The surface we are looking at belongs to a bacterial TfoX/Sxy family protein. It is a stretch of beta strands rich in methionine and glycine, bordered by loops that carry a phenylalanine and several positive charges. An 87-residue minibinder covers it, laying the third of its three helices across the strands.

The target sequence: MYQFMEDPMAKQELADRVRVRLTGLPVSEQKMFGGICFMLNGNMLVGASPRGLMVRVGKEADGAALARPHARPMQQGGRTMPGYINVDNEGVATDRNLQAWLDMATAFVSTLPAKDKKAPPPGRGAKPATRTGRRPA

The starting binder: GYEEVYQMIKRIMNRIVERRSSSRVVREAKEYLDELLQEFEKLQEEDAGSEDEDDKVAIEKIIELLVYSLWRLQQLLKDAEERERRQ

Predicted starting complex, target first:
């Protein structure tokens, strides 16, 4: 049963909404710099932050992803990172739209070989997934 | 594949790191990105004559963390600029 507060106007963080919708999948989380990186079988799936969602859709799905509202190429320094989509908070405001983005990411990332190796040593401010992040599949 | 992403990340880092911010979280993110780049370069040098699958997996994981960290750093810099917009 999904747990709702009696006050439906209570704001819920994007990362919490993502976590609920990935329940039952072999997902781990890495909290870094005020956001959360979600990994599916050790492969990066989505990043959730107060400013929106980063979605790994794969290079072949870039065109379909960018046709959706509030989606932009992931650009840094004037360069585009193929296969990564930046989605504003408006683009994931409804659970239906959030689910559609998560489905697109899952469809791509589930085709990648699983990475079950130990997390690399973190820098001072980061804590990678641990044994609890590798919950029984 | 990942060679192209690495070169792109390196060029982005050279441009973004020059932007100043007093935010502690921005400094932590920059330090982490520097550490990841150093680890990537070390692995790439060690992989020069190797086709070890474990090394390729490690490199791919570091690239993913670099992509995430750059994404967050850009947002943190934008947050800092918005706080200082009327200075």
């Amino acid at each position: 049963m999904y747990q709702f507060m009696e006050d439906p106007m209570a704001k819920q963080e994007l990362a919490d909404r993502v976590r609920v919708r990935l329940t039952g999948l072999p997902v781990s989380e890495q909290k870094m710099f005020g956001g959360i990186c979600f990994m599916l079988n050790g492969n990066m799936l989505v990043g959730a932050s107060p400013r929106g969602l980063m979605v790994r859709v794969g290079k072949e799905a870039d065109g379909a992803a960018l046709a959706r509202p509030h989606a932009r190429p992931m650009q840094q320094g004037g360069r585009t990172m193929p296969g990564y989509i930046n989605v504003d908070n408006e683009g994931v405001a409804t659970d239906r739209n959030l689910q559609a983005w998560l489905d697109m990411a899952t469809a791509f990332v589930s085709t990648l070989p699983a990475k079950d190796k130990k997390a690399p040593p973190p820098g001072r401010g980061a804590k990678p997934a641990t044994r609890t992040g590798r919950r029984p599949a | 594949g990942y060679e192209e992403v690495y070169q792109m990340i390196k060029r982005i880092m050279n441009r973004i790191v020059e932007r100043r911010s007093s935010s502690r979280v921005v400094r932590e993110a920059k330090e982490y990105l520097d550490e990841l780049l150093q680890e990537f370069e070390k692995l790439q040098e060690e992989d020069a004559g190797s086709e070890d699958e474990d090394d390729k997996v490690a490199i791919e994981k570091i690239i993913e963390l670099l992509v995430y960290s750059l994404w967050r750093l850009q947002q943190l810099l934008k947050d800092a600029e918005e706080r200082e917009r009327r200075q």

All structures and outcomes here come from a prediction model, not from measurement, and real binding may differ. Each round is compared with the best design so far, which we call the baseline.

We begin with p.Ile12Leu, p.Trp71Ile and p.Asp79Tyr, and the modelled interface deteriorates. The binder's Trp71 lies across target Gly47, Ala48, Ser49, Leu53, Met54 and Met74; of these, isoleucine keeps only the methionines. Tyr79 gives up a salt bridge to target Arg51, Leu12 loses target Gln76, and the binder sits differently. Any of these losses could contribute.

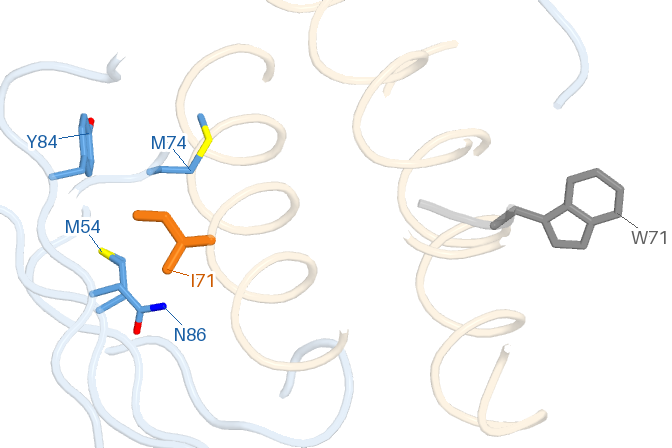
The p.Trp71Ile change, old side chain gray and new one orange, with target Met54, Met74, Tyr84 and Asn86 in blue. The close-ups each come from a single predicted structure, whose polar contacts are dashed; the text counts only contacts that most of the models share.

Next, p.Ala29Ser, p.Leu76Phe and p.Asp79His come out behind in the prediction. Ser29 and Phe76 both rest against target Phe33, but His79 offers target Arg51 a hydrogen bond in place of a salt bridge. Losing that charge pair is a plausible cost, though it is not isolated here.

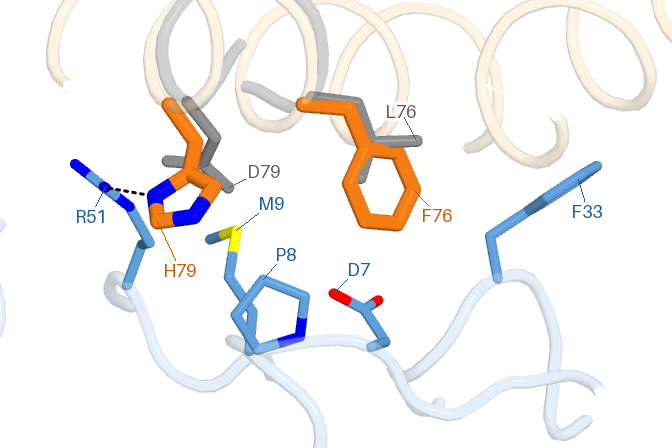
The changes p.Leu76Phe and p.Asp79His, with target Phe33 and Arg51.

With p.Lys61Val, p.Trp71Glu and p.Gln75Asp, the modelled interface deteriorates sharply. The binder can no longer be placed reliably, so we have no new contacts to read. A carboxylate would presumably be ill suited to the largely nonpolar patch that tryptophan covers.

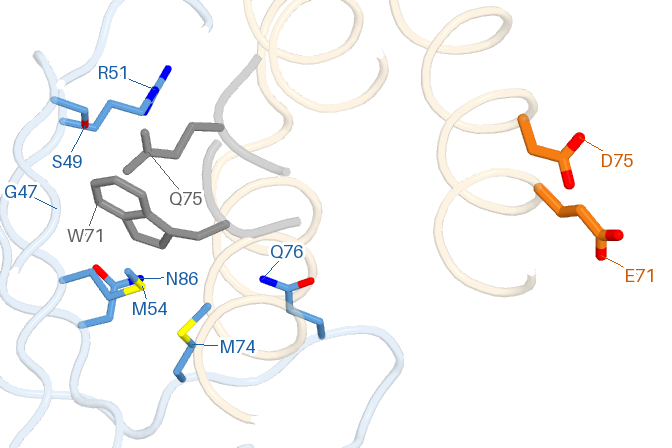
The changes p.Trp71Glu and p.Gln75Asp, overlaid on the baseline pose near target Ser49, Arg51 and Met54.

Now p.Asp47Lys, p.Asp55Glu and p.Lys61Asn come out far ahead in the prediction. The binder's Lys61 only grazes the target, whereas Asn61 hydrogen-bonds to target Lys115. A neutral amide probably suits this lysine-rich neighbourhood better than another positive charge. Binder positions 47 and 55 make no lasting contact before or after, but may act indirectly. The binder also shifts, bringing its first helix onto target Phe33. All three changes enter the baseline.

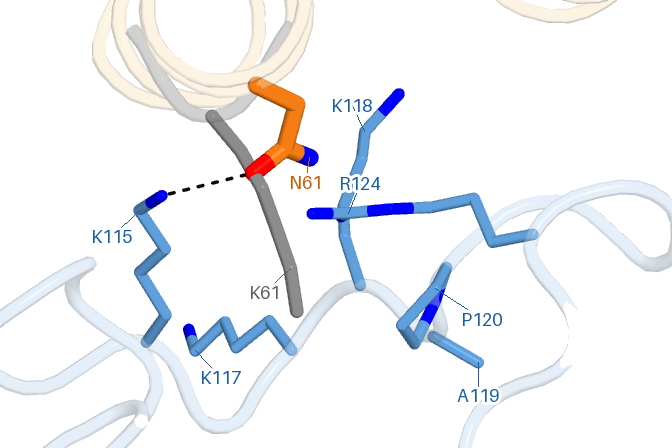
The p.Lys61Asn change, with target Lys115, Lys117 and Lys118.

Pairing p.Glu41Asp with p.Tyr68Met puts the design behind in the prediction. Asp41 preserves the salt bridge to target Arg79. Met68 still touches target Met32 and Cys37, but cannot reproduce tyrosine's hydrogen bonds to the target backbone. The missing ring, the missing bonds or both may matter.

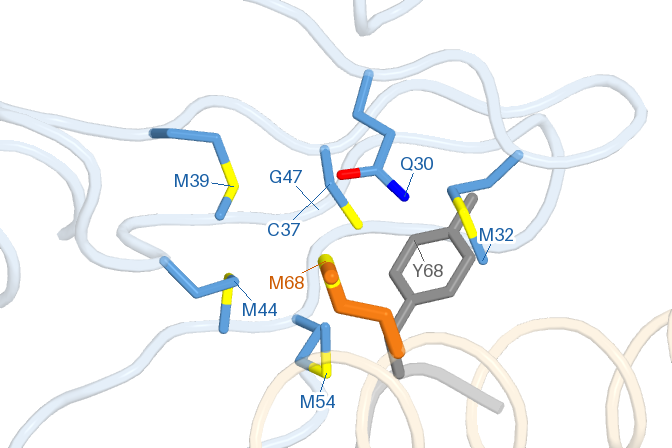
The p.Tyr68Met change among target Met32, Cys37, Met39 and Met44.

After p.Lys10Ile and p.Ser69Asp, the prediction is essentially level. Ile10 stays against target Phe33, and Asp69 gains a salt bridge to target Arg124. Meanwhile the binder shifts and its Tyr6 and Ile9 leave Phe33, so gains and losses may cancel.

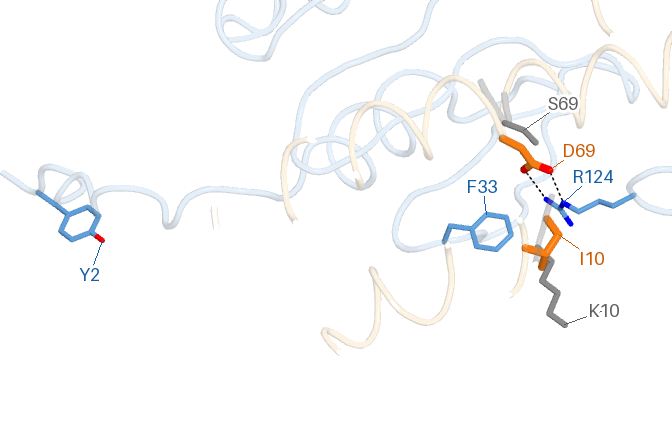
The changes p.Lys10Ile and p.Ser69Asp, with target Tyr2, Phe33 and Arg124.

The following round brings p.Glu28Ala, p.Phe40Tyr and p.Val67Ile, and the modelled interface holds steady. Binder position 28 has no stable partner either way. The other changes are conservative: each sheds some contact, but Tyr40 retains target Met81, and Ile67 retains target Met44, Met54 and Tyr84.

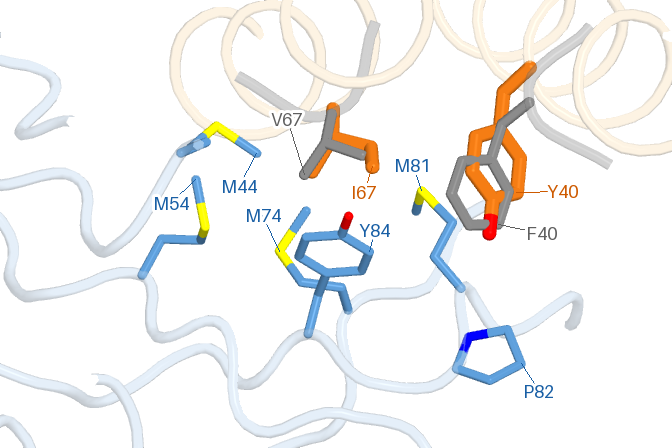
The changes p.Val67Ile and p.Phe40Tyr near target Met44, Met54, Met81 and Tyr84.

Together, p.Leu33Met, p.Asn61Phe and p.Glu82Asp fall far behind in the prediction. The hydrogen bond to target Lys115 disappears, and in the shifted binder Phe61 occupies part of the patch that held Trp71. Met33 loses target Gln76, and the shorter Asp82 no longer pairs with target Arg51. The new aromatic ring may be drawing the helix out of register.

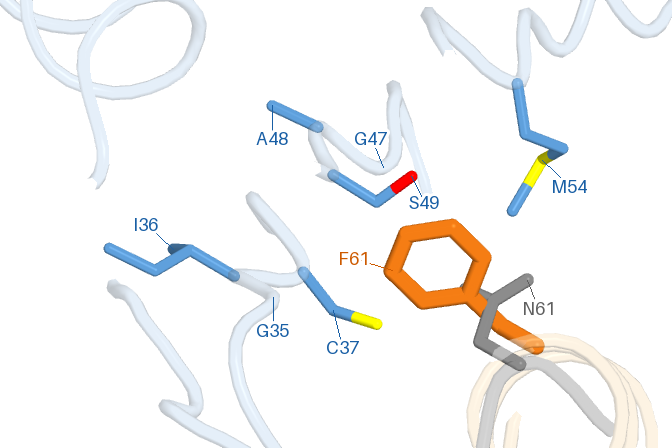
The p.Asn61Phe change, with target Cys37, Gly47, Ser49 and Met54.

Take p.Glu64Trp, p.Trp71Val and p.Arg72Val: the modelled interface deteriorates greatly. The binder's Glu64 pairs with target Arg56 and Lys115 and hydrogen-bonds to the backbone of target Met44; tryptophan substitutes only packing. Val71 covers little of the old patch, and Val72 loses the hydrogen bond to the backbone of target Phe33. We cannot apportion the damage.

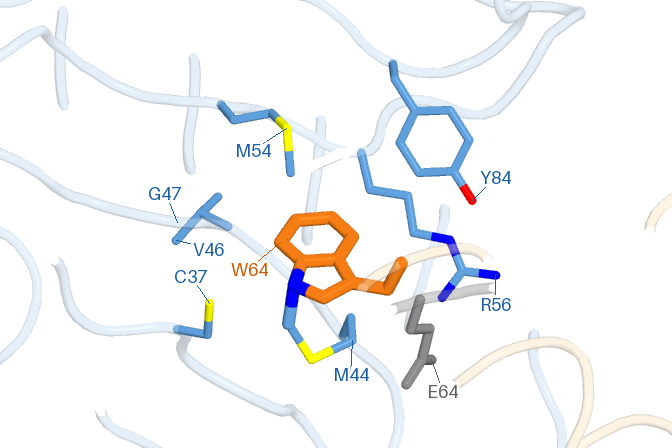
The p.Glu64Trp change, with target Cys37, Met44, Met54 and Arg56.

The variant carrying p.Val57Asp and p.Arg72Gln comes out behind in the prediction. Val57 leans on target Lys115, but aspartate makes no stable contact despite its complementary charge. Gln72 keeps the backbone bond to target Phe33 yet loses target Ser49, suggesting that arginine's reach is useful.

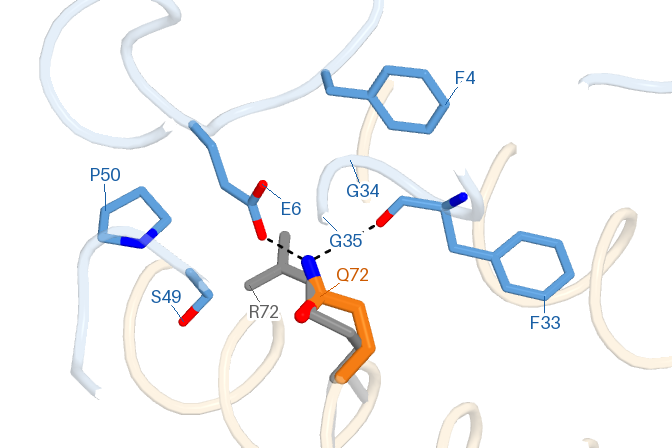
The p.Arg72Gln change beside target Phe33, Gly34 and Ser49.

With p.Phe40Met and p.Gln75Asp, the modelled interface deteriorates. Met40 holds on to target Met81 but loses Pro82 and Tyr84. Asp75 meets target Ser49 and Arg51 just as glutamine does, so its contacts do not explain the result. Thinner packing at binder position 40 and along the third helix might.

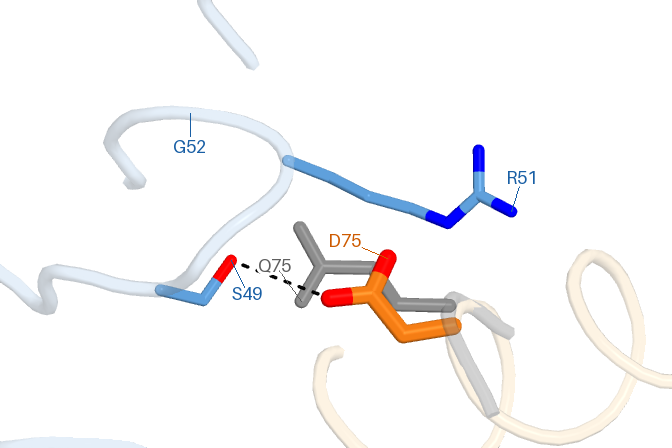
The p.Gln75Asp change, with target Ser49, Arg51 and Gly52.

Then p.Tyr6Gln and p.Trp71Val land far behind in the prediction. Gln6 loses target Met32 and merely brushes Phe33, while Val71 reaches only target Met54 and Met74. A small branched side chain seems unable to replace a broad ring lying over glycine and alanine, although both changes remove packing.

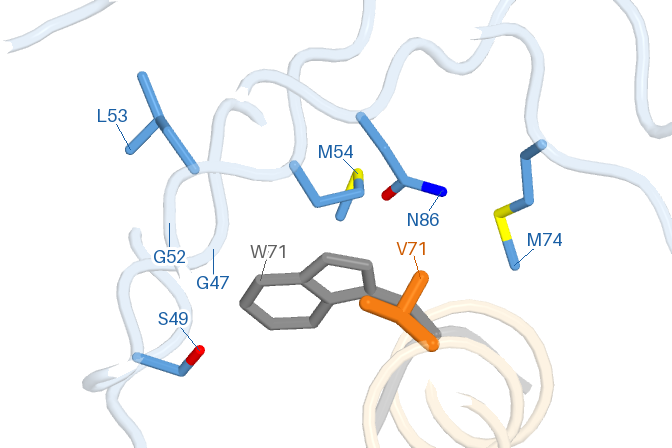
The p.Trp71Val change, with target Gly47, Leu53, Met54 and Met74.

Under p.Ile9Tyr, p.Trp71His and p.Arg72Tyr, the modelled interface deteriorates severely. Tyr9 stays on target Phe33, but Tyr72 lets go of it, backbone bond included. His71 hydrogen-bonds to target Asn86 while covering just Leu53 and Met54, which hints that ring size matters as well as aromatic character.

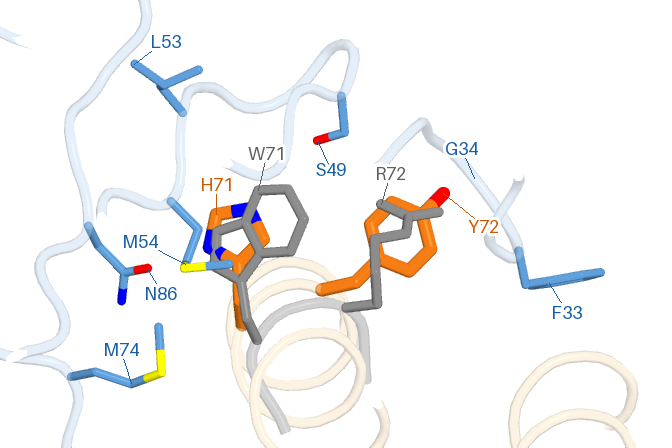
The changes p.Trp71His and p.Arg72Tyr, with target Phe33, Leu53, Met54 and Asn86.

The combination of p.Arg19Glu, p.Phe40Tyr and p.Tyr68Phe comes out about even in the prediction. Binder position 19 remains out of contact, and Tyr40 again keeps target Met81. Phe68 forfeits the backbone hydrogen bonds but nestles against target Met32, Phe33, Gly35, Ile36 and Cys37. Set beside the methionine variant, this suggests that the ring matters more than the hydroxyl.

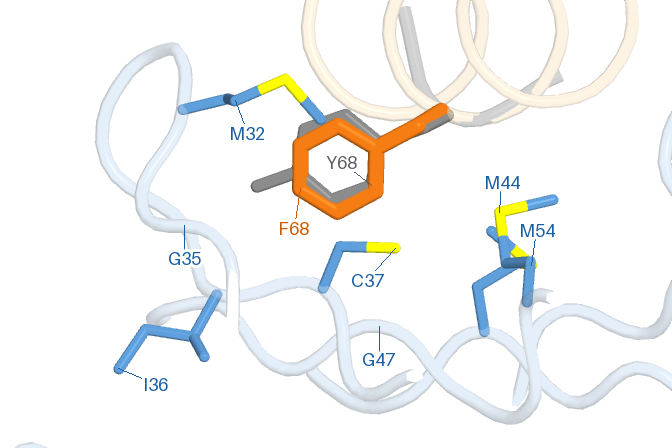
The p.Tyr68Phe change among target Met32, Gly35, Ile36 and Cys37.

Introducing p.Val67Ile, p.Arg72Glu and p.Leu76Gln leaves the design far behind in the prediction. The binder adopts another orientation, with Glu72 pairing with target Arg51, Gln76 on target Phe33, and Ile67 off its methionine partners. Since Ile67 is tolerated in an earlier round, the charge reversal is a likelier cause, though Gln76 may share in it.

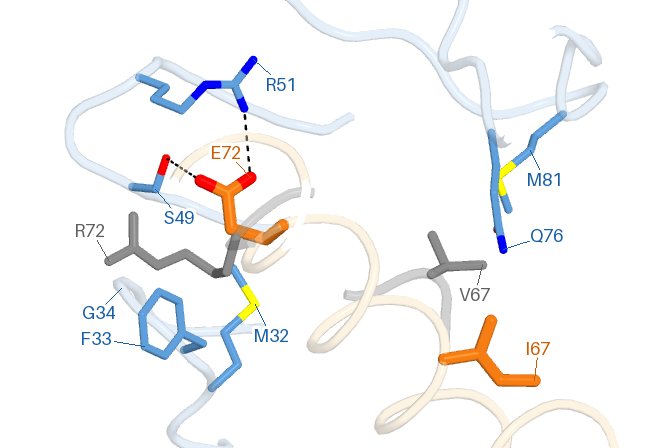
The changes p.Arg72Glu and p.Val67Ile, with target Met32, Ser49, Arg51 and Gln76.

With p.Met13Val and p.Lys30Leu, the modelled interface improves. Val13 releases target Phe4 but keeps Phe33, which the binder's Asn14 and Val17 now meet in place of Tyr6 and Ile9. Leu30 settles against target Gln76, which lysine hardly reaches. The first two helices may simply seat better after this shift, and both changes are kept.

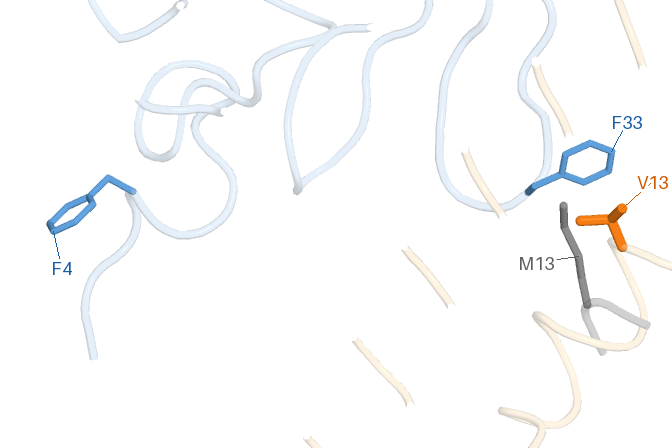
The p.Met13Val change, with target Phe4 and Phe33.

That gives us the best design of the series, far ahead of the start in the prediction and with a confidently modelled interface. It carries p.Met13Val, p.Lys30Leu, p.Asp47Lys, p.Asp55Glu and p.Lys61Asn.

Its sequence: GYEEVYQMIKRIVNRIVERRSSSRVVREALEYLDELLQEFEKLQEEKAGSEDEDEKVAIENIIELLVYSLWRLQQLLKDAEERERRQ

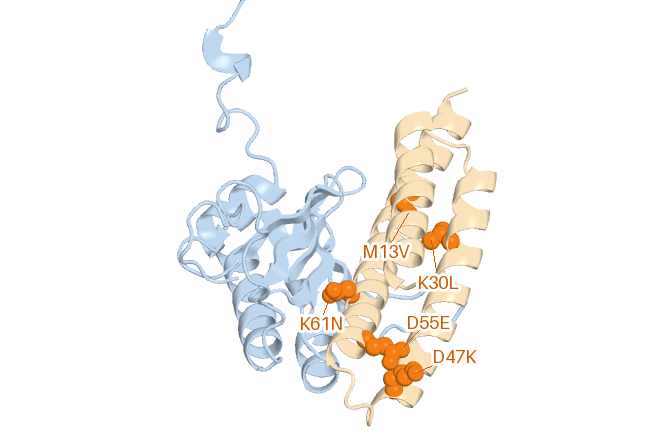
The whole complex, target pale blue and binder pale orange, with side chains that differ from the start as orange spheres.

So what does this target want? The predictions favor a helix presenting two aromatic rings to the strands: tryptophan at binder position 71 and tyrosine or phenylalanine at 68, with valine or isoleucine alongside at 67. Around that core they favor polar partners: Glu64 for target Arg56 and Lys115, neutral Asn61 for Lys115, Arg72 for the backbone of target Phe33, and acids at binder positions 79 and 82 for target Arg51. On the flanks, the binder's nonpolar Val13 and Leu30 meet target Phe33 and Gln76, respectively.

Because the changes come in groups, the cautions are inferences. The predictions argue against shrinking or charging binder position 71, removing the ring at 68, placing bulky aromatics at 61 or 64, neutralizing 79, or replacing the arginine at 72.